Mutations in a minibinder against the Blautia DUF551 domain-containing protein

The surface that the binder covers on the DUF551 domain-containing protein from Blautia is made mostly of strands and loops, with a little helix. It offers a mix of aliphatic, aromatic, polar and charged side chains to a helical minibinder of 82 residues. The structures and the changes in binding described here are all predictions rather than measurements.

Target sequence: MRLIDADAFKEQVAGIAIKENLPADKCNALCELIEMQPTAGSWHKVADGDLPKGPYRSKRKFYCKERDHGYRILLYDDKGFYYYSCSLDIGIDNEQISAWMELPEYEEEKNG

Starting binder: GRLIRRFRRYVIYALEDAEETAKSDEEFFLMVREEIVRFARRNGASDEALAVVRESKDIKSVYEKVQEIFERIEAEREAAAQ

Co-folded model of the target and the binder:
């Protein structure tokens, strides 16, 4: 297995798009494909009691394997895992999540 | 309980499908509302309760009303099991 830094790769795609005059729609499609890839890392098994820890209310996102379903990006806070859309927090019981892994954070450069 | 868990799952799928399929905000809302109403009818909501749900003008109101219906259904099932 080979690992890549998805944020760095997206920056390289944007740089090439500018340099080679690639159409914006193709650049956006490549970036969305990169976003669809799972983040590599250690899976944390919910059955082992290994749940995300604070700080809560941080809006931190996690890549999750759902027990009887596929994969989904969820948030976690003091009420458990949840899906957020359309001003809804839709809770998902911890038993429905087999495992989760952290998504790496990327900080934008502050000097600009 | 199990019904609330299934409902939450169903709503997530309905939102995701509508986000991919709908061509306007209005179509998005109508698609999601109808999927939620369909699920609620299949799982014990009365036509009278669903008429009230169909009056809702945003997804949060639709979701909360159906959640309340299912909370009552689950409470009744727990009471009957006692």
């Amino acid at each position: 297995m080979r690992l890549i830094d998805a944020d760095a790769f997206k920056e390289q795609v944007a740089g090439i798009a500018i340099k080679e005059n690639l159409p914006a729609d193709k650049c956006n499609a490549l970036c969305e494909l990169i976003e669809m890839q799972p983040t590599a890392g250690s899976w944390h098994k919910v059955a082992d009691g290994d749940l995300p820890k604070g700080p809560y209310r941080s809006k931190r996102k996690f890549y999750c394997k759902e027990r009887d379903h596929g994969y989904r990006i969820l948030l976690y806070d003091d009420k458990g895992f949840y899906y957020y859309s359309c001003s809804l927090d839709i809770g998902i019981d911890n038993e429905q999540i087999s495992a989760w892994m952290e998504l790496p954070e990327y900080e934008e450069e502050k000097n600009g | 309980g199990r019904l609330i868990r299934r409902f939450r799952r169903y709503v997530i799928y309905a939102l995701e499908d509508a986000e991919e399929t709908a061509k306007s905000d209005e179509e998005f809302f109508l698609m999601v509302r109808e999927e939620i109403v369909r699920f609620a009818r299949r799982n014990g909501a009365s036509d009278e309760a669903l008429a009230v749900v169909r009056e809702s003008k945003d997804i949060k109101s639709v979701y909360e009303k159906v959640q309340e219906i299912f909370e009552r259904i689950e409470a009744e099932r727990e009471a009957a099991a006692q």

Most of the starting interface comes from the binder's first helix. Its R5 and R8 form salt bridges with target D93, its R9 with target E66, and its E16 with target R72. Binder V11 and I12 rest on target I90, and binder Y13 hydrogen-bonds to target H69. From the second helix, binder F28 meets target C86, and from the fourth, binder K60 and Y63 lie against target L88. Each candidate is made from the running best and compared with it.

1. Taken alone, the R9Y variant may well bind the target more tightly than the starting design, according to the prediction. The binder's arginine, in the first helix, pairs with target E66 and hydrogen-bonds to target H69, but it also sits near the positive charge of target R72. Tyrosine hydrogen-bonds to E66 and lies against E66, H69 and I92 of the target, while binder Y13 settles onto H69. Removing the repulsion and adding a broad ring probably outweigh the lost salt bridge. R9Y is carried forward.

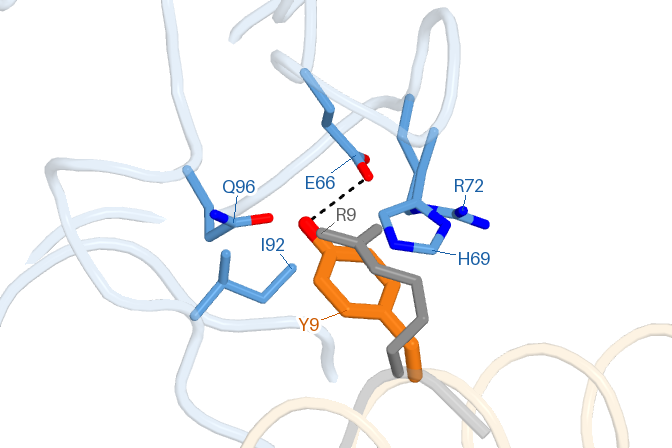
R9Y with target E66, H69, R72, I92 and Q96, showing the old side chain in gray, the new one in orange and the target's residues in blue. Throughout, dashed lines are the polar contacts of just the one model drawn; the text goes by what most predictions agree on, which may be fewer bonds.

2. In the K60P variant, predicted recognition of the target is intact. In the running best, this fourth-helix lysine only grazes target S87 and L88. Proline rests against S87, and binder I59 gains contact with target C86. The lysine seems to contribute little, and the new contacts bring no evident advantage. The running best keeps K60.

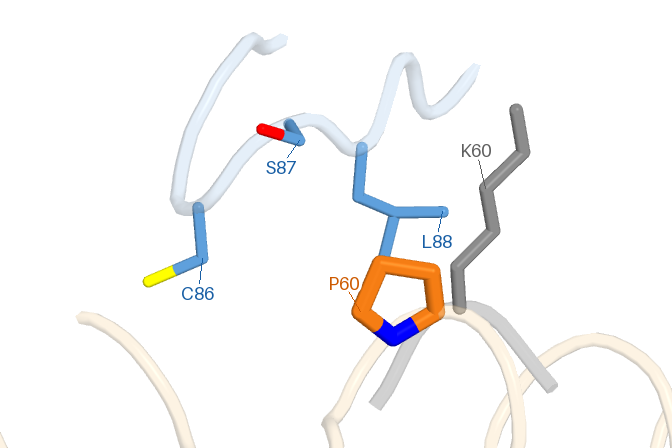
K60P beside target C86, S87 and L88.

3. The I12Y change is predicted to hurt binding badly. Binder I12 sits midway along the first helix, surrounded by target R72, Y83, I90 and I92. With tyrosine there, the binder cannot be placed reliably on the target, so its new contacts are unknown. A plausible reading is that this largely nonpolar space fits isoleucine and has no room for a long ring with a polar tip. I12 stays.

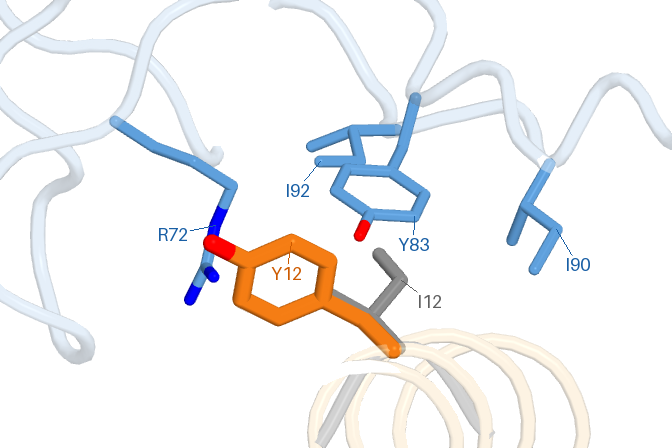
I12Y laid onto the earlier design's pose, with target R72, Y83, I90 and I92.

4. Following Y9M, the complex with the target is expected to be less stable. The binder's tyrosine has a hydrogen bond to target E66 and close contact with target H69 and I92. Methionine only brushes these residues and target R72. It has neither a hydroxyl nor a flat face, which may explain the loss, and a new contact between binder K60 and target L88 does not compensate. The mutation is dropped.

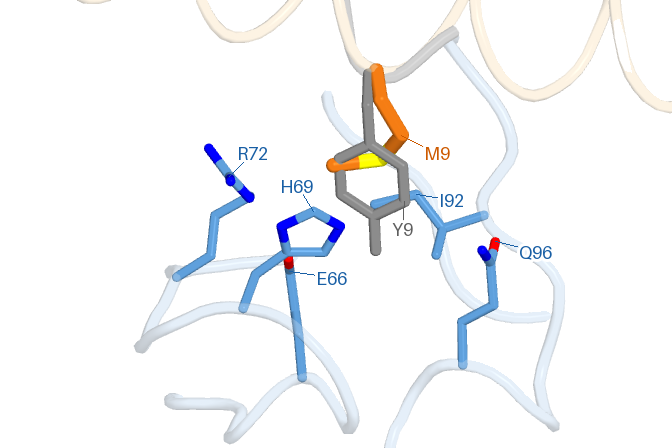
Y9M among target E66, H69, R72, I92 and Q96.

5. The short version for Y9L: much worse predicted binding. The tyrosine's contacts with target E66, H69 and I92 are given up, and no dependable arrangement of the complex emerges. Together with the methionine result, this suggests that hydrophobicity alone is insufficient beside a glutamate and a histidine. The running best keeps Y9.

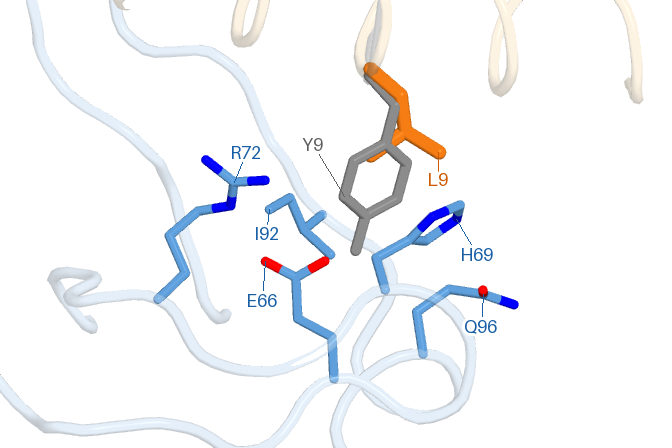
Y9L with target E66, H69, R72, I92 and Q96.

6. L15A is predicted, relative to the running best, to be detrimental to binding. This first-helix leucine lightly touches target Y83, S85, C86 and I90. Alanine sits against Y83, and binder E19 gains a hydrogen bond to target S85. These contacts do not explain the decline, though the smaller side chain may cover less nonpolar surface. L15 is retained.

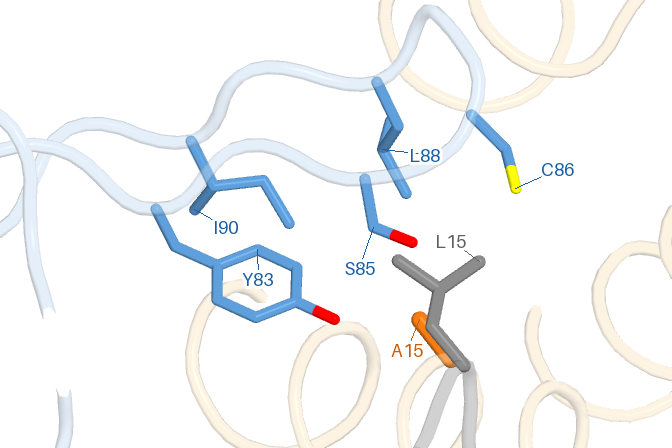
L15A facing target Y83, S85, C86, L88 and I90.

7. The R8E/K60R variant, as modelled, may well bind far less tightly than the running best. Binder R8 lies along target I90 and forms a salt bridge with target D93, whereas binder K60 only skims target S87 and L88. The variant's position on the target is uncertain. Putting a glutamate beside D93 would turn attraction into repulsion, making R8E the likelier cause, but neither mutation is tested separately. Both are discarded.

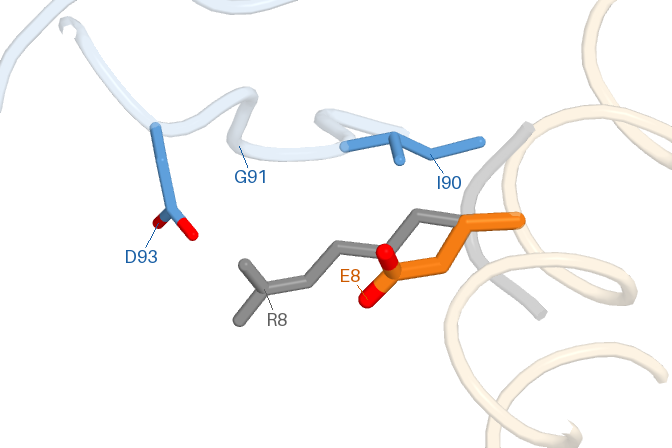
R8E beside target I90, G91 and D93.

8. In the I12V/L15S variant, computed recognition of the target is far poorer. Valine shortens the side chain that reaches target R72, Y83, I90 and I92, and serine puts a small polar group where leucine borders target Y83 and C86. No trustworthy placement of the binder results. Trimming neighbouring turns of the first helix may remove too much nonpolar surface, although the share of each mutation is unknown. Neither is kept.

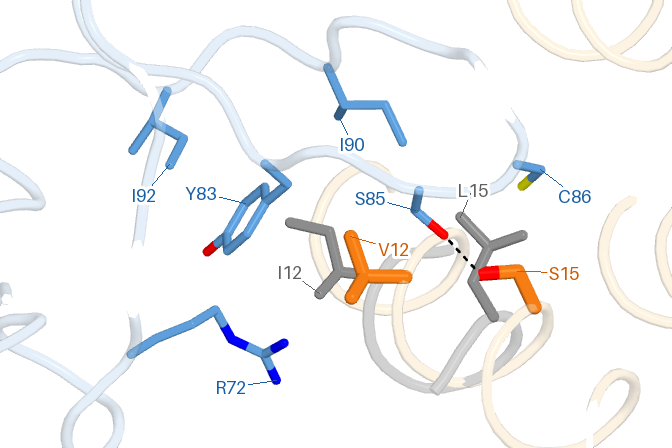
I12V/L15S with target R72, Y83, S85, C86, I90 and I92.

9. The L15V change is predicted to be neutral for binding. Like leucine, valine makes only glancing contact with target Y83 and S85, and it exchanges light touches on target C86 and I90 for one on L88. Binder E19 gains a hydrogen bond to target S85, and binder I59 meets target L88. Set beside alanine, the result suggests that a branched nonpolar side chain of moderate size suffices here. The running best is unchanged.

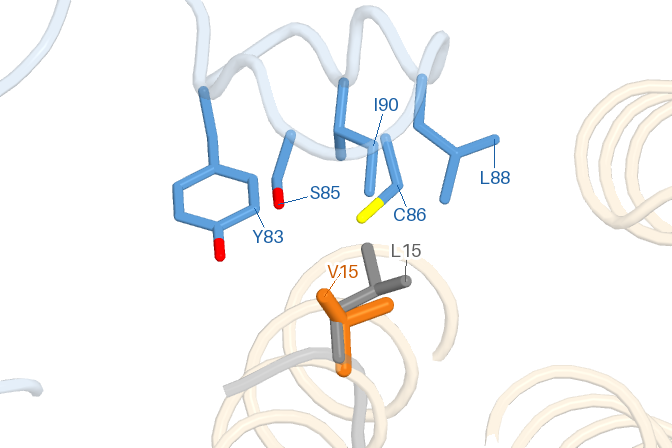
L15V near target Y83, S85, C86, L88 and I90.

10. Following R5T, the modelled complex is more stable. Binder R5, early in the first helix, forms a salt bridge with target D93 and touches target Q96, but it also lies close to the like charge of target R67. Threonine keeps the Q96 contact, and binder R2 takes up a salt bridge with D93. Relief of the repulsion is a plausible cause. The hydrogen bond from binder E19 to target S85 appears too, but it also accompanies L15A and L15V without a gain. R5T joins R9Y in the running best.

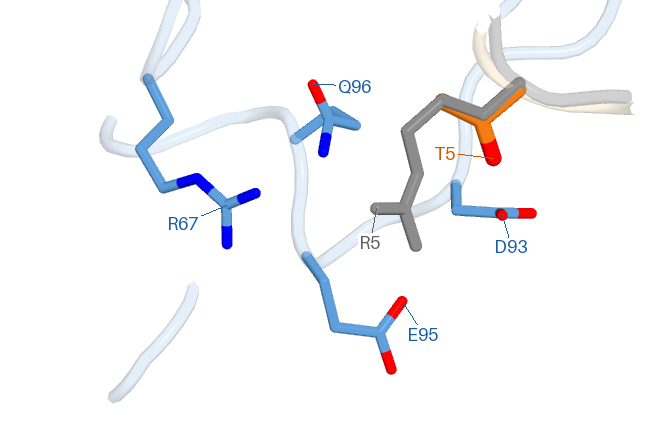
R5T with target R67, D93, E95 and Q96.

11. The short version for Y10H/F28L: better binding is expected. Binder position 10, in the first helix, makes no persistent contact with the target as either tyrosine or histidine. In the second helix, phenylalanine rests on target C86, which leucine scarcely reaches, and the salt bridge from binder R2 to target D93 disappears. The contacts do not account for the gain, and it cannot be assigned to either mutation. Both are carried forward.

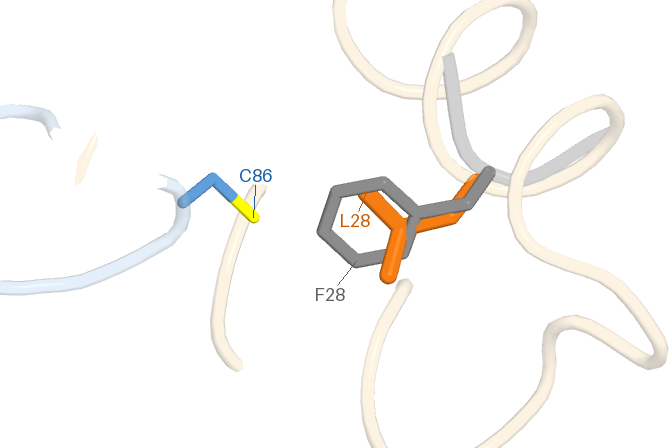
F28L next to target C86.

12. Y9N is predicted, relative to the running best, to be strongly detrimental to binding. Binder Y9 now lies against target E66, H69, I92 and Q96 and still hydrogen-bonds to E66. Asparagine replaces all of this with a hydrogen bond to Q96, and binder K60 loses contact with target L88. A short amide seems unable to span the patch that the ring covers. Y9 stays.

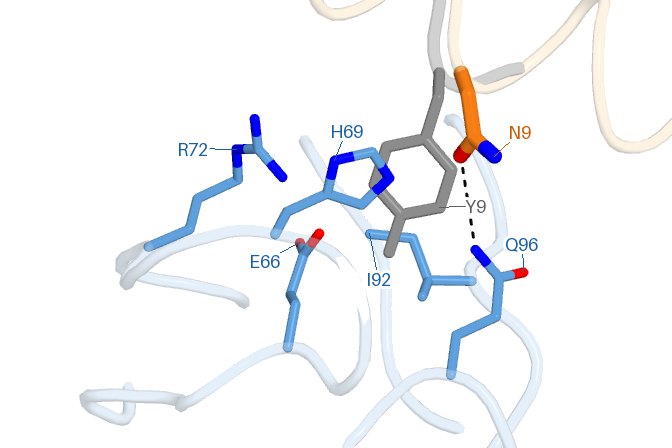
Y9N among target E66, H69, R72, I92 and Q96.

13. Taken alone, the Y9Q variant is expected to bind far less tightly than the running best. Glutamine is longer than asparagine and could in principle donate a hydrogen bond to target E66, yet it holds none of the tyrosine's contacts and forms no lasting ones of its own. Hydrogen-bonding ability on a flexible chain appears to be no substitute for a rigid ring that carries a hydroxyl. The mutation is dropped.

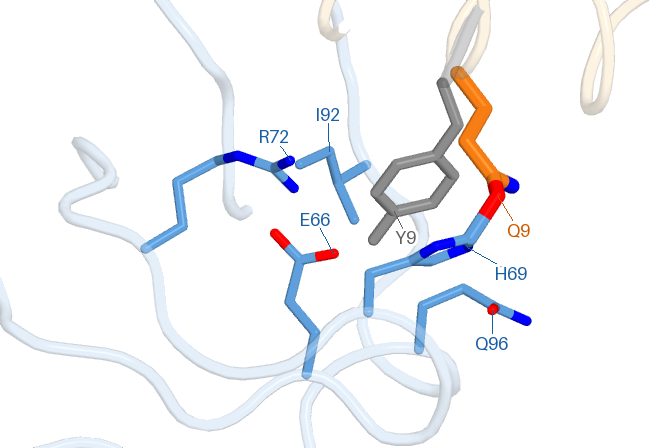
Y9Q with target E66, H69, R72, I92 and Q96.

14. In the L15M/E71K variant, predicted recognition of the target is poorer. Binder L15 now sits against target Y83 and C86, and methionine keeps both contacts while adding target S85. Binder position 71, in the fourth helix, has no sustained contact with the target before or after the charge reversal. The contacts leave the loss unexplained, and either methionine's flexibility or the altered charge could contribute. Neither mutation is kept.

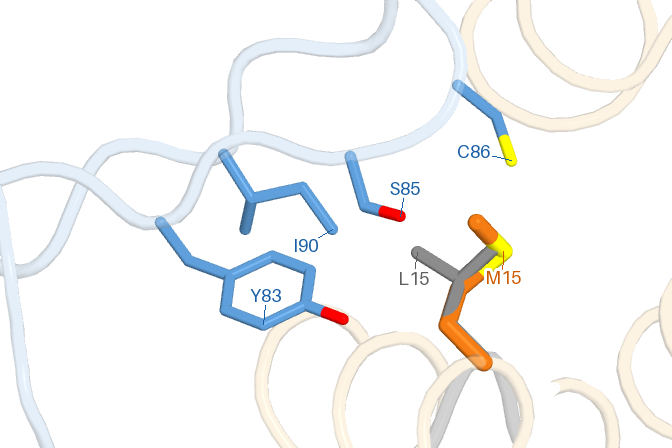
L15M facing target Y83, S85, C86 and I90.

15. The L15Y/E19F change hurts computed binding severely. It replaces the leucine against target Y83 and C86, and the glutamate hydrogen-bonded to target S85, with aromatic rings on successive turns of the first helix. The resulting complex is too uncertain for its contacts to be read. Crowding against the target's loop and loss of the hydrogen bond are both possible, and the pair does not distinguish them. The running best keeps L15 and E19.

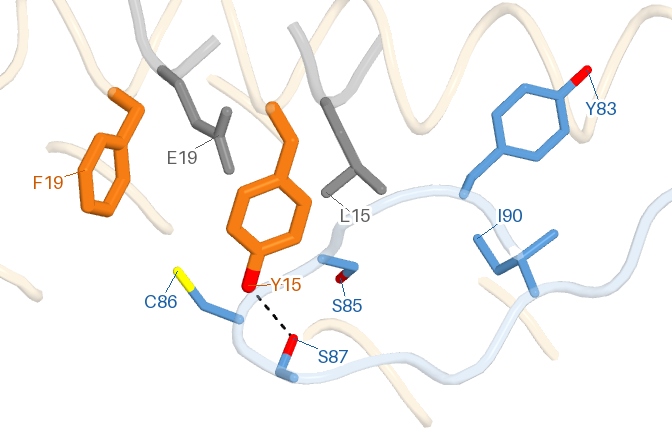
L15Y/E19F with target Y83, S85, C86, S87 and I90.

16. Following L30E, the complex is predicted to be about equally stable. This position in the binder's second helix does not engage the target as either leucine or glutamate, which probably explains why a new charge makes so little difference. The mutation is not carried forward.

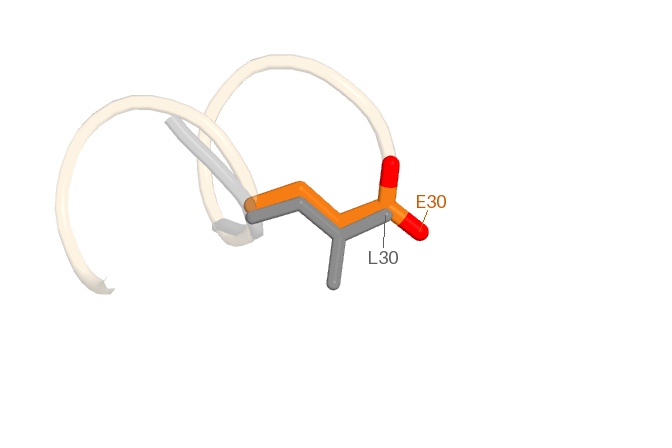
L30E, with no target residue close enough to be drawn.

17. The short version for L15V, now on the running best that includes R5T/Y10H/F28L: no change in binding is expected. Leucine contacts target Y83 and C86, while valine keeps only Y83, and binder K60 loses its contact with target L88. As in candidate 9, valine appears to supply enough nonpolar bulk for this position. L15 stays.

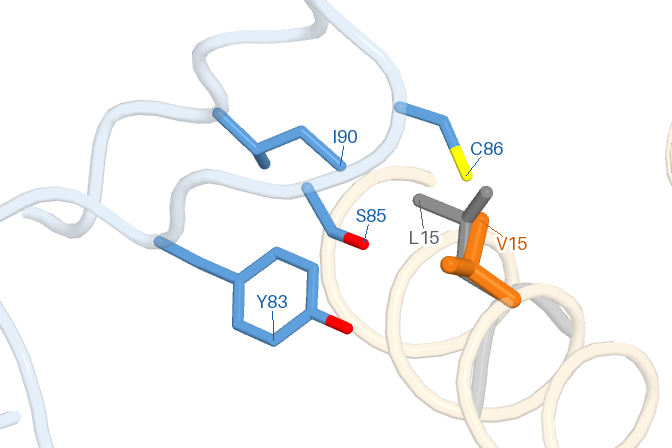
L15V beside target Y83, S85, C86 and I90.

The best design overall is candidate 11, which carries R5T/R9Y/Y10H/F28L. It is predicted to bind far better than the starting design, and its interface is modelled with confidence.

Final binder: GRLITRFRYHVIYALEDAEETAKSDEELFLMVREEIVRFARRNGASDEALAVVRESKDIKSVYEKVQEIFERIEAEREAAAQ

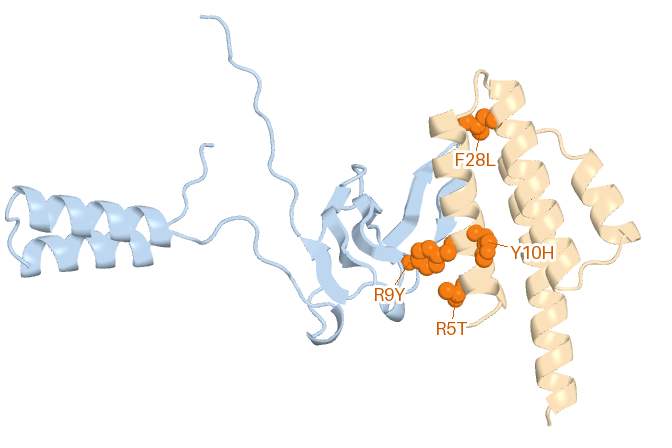
The whole final complex, with the target in pale blue, the binder in pale orange and the side chains that differ from the start as orange spheres.

The predictions favor a binder whose first helix lays a compact nonpolar face over target Y83, I90 and I92, with polar partners around it. At binder position 9 they favor tyrosine, whose ring covers target H69 and I92 and whose hydroxyl can pair with target E66. Arginine and methionine fare worse there, and leucine, asparagine and glutamine far worse. At position 12 they favor isoleucine strongly over tyrosine, and at position 15 leucine or valine over alanine. At position 5, near target R67, they favor a neutral threonine over arginine.

Around this core, the favored design pairs binder R8 with target D93, binder Y13 with target H69, binder E16 with target R72 and binder E19 with target S85. Binder V11, I59, K60 and Y63 together cover target C86, L88 and I90. Of these supporting positions only 60 is mutated alone, and it tolerates proline, so the needs of the others are less certain. Binder H10 and L28 are favored as a pair, for reasons the contacts do not reveal. The predictions argue against bulky rings at position 12 or at 15 and 19 together, against shrinking 12 and 15 together, and, by inference, against placing like charges beside target R67, R72 or D93.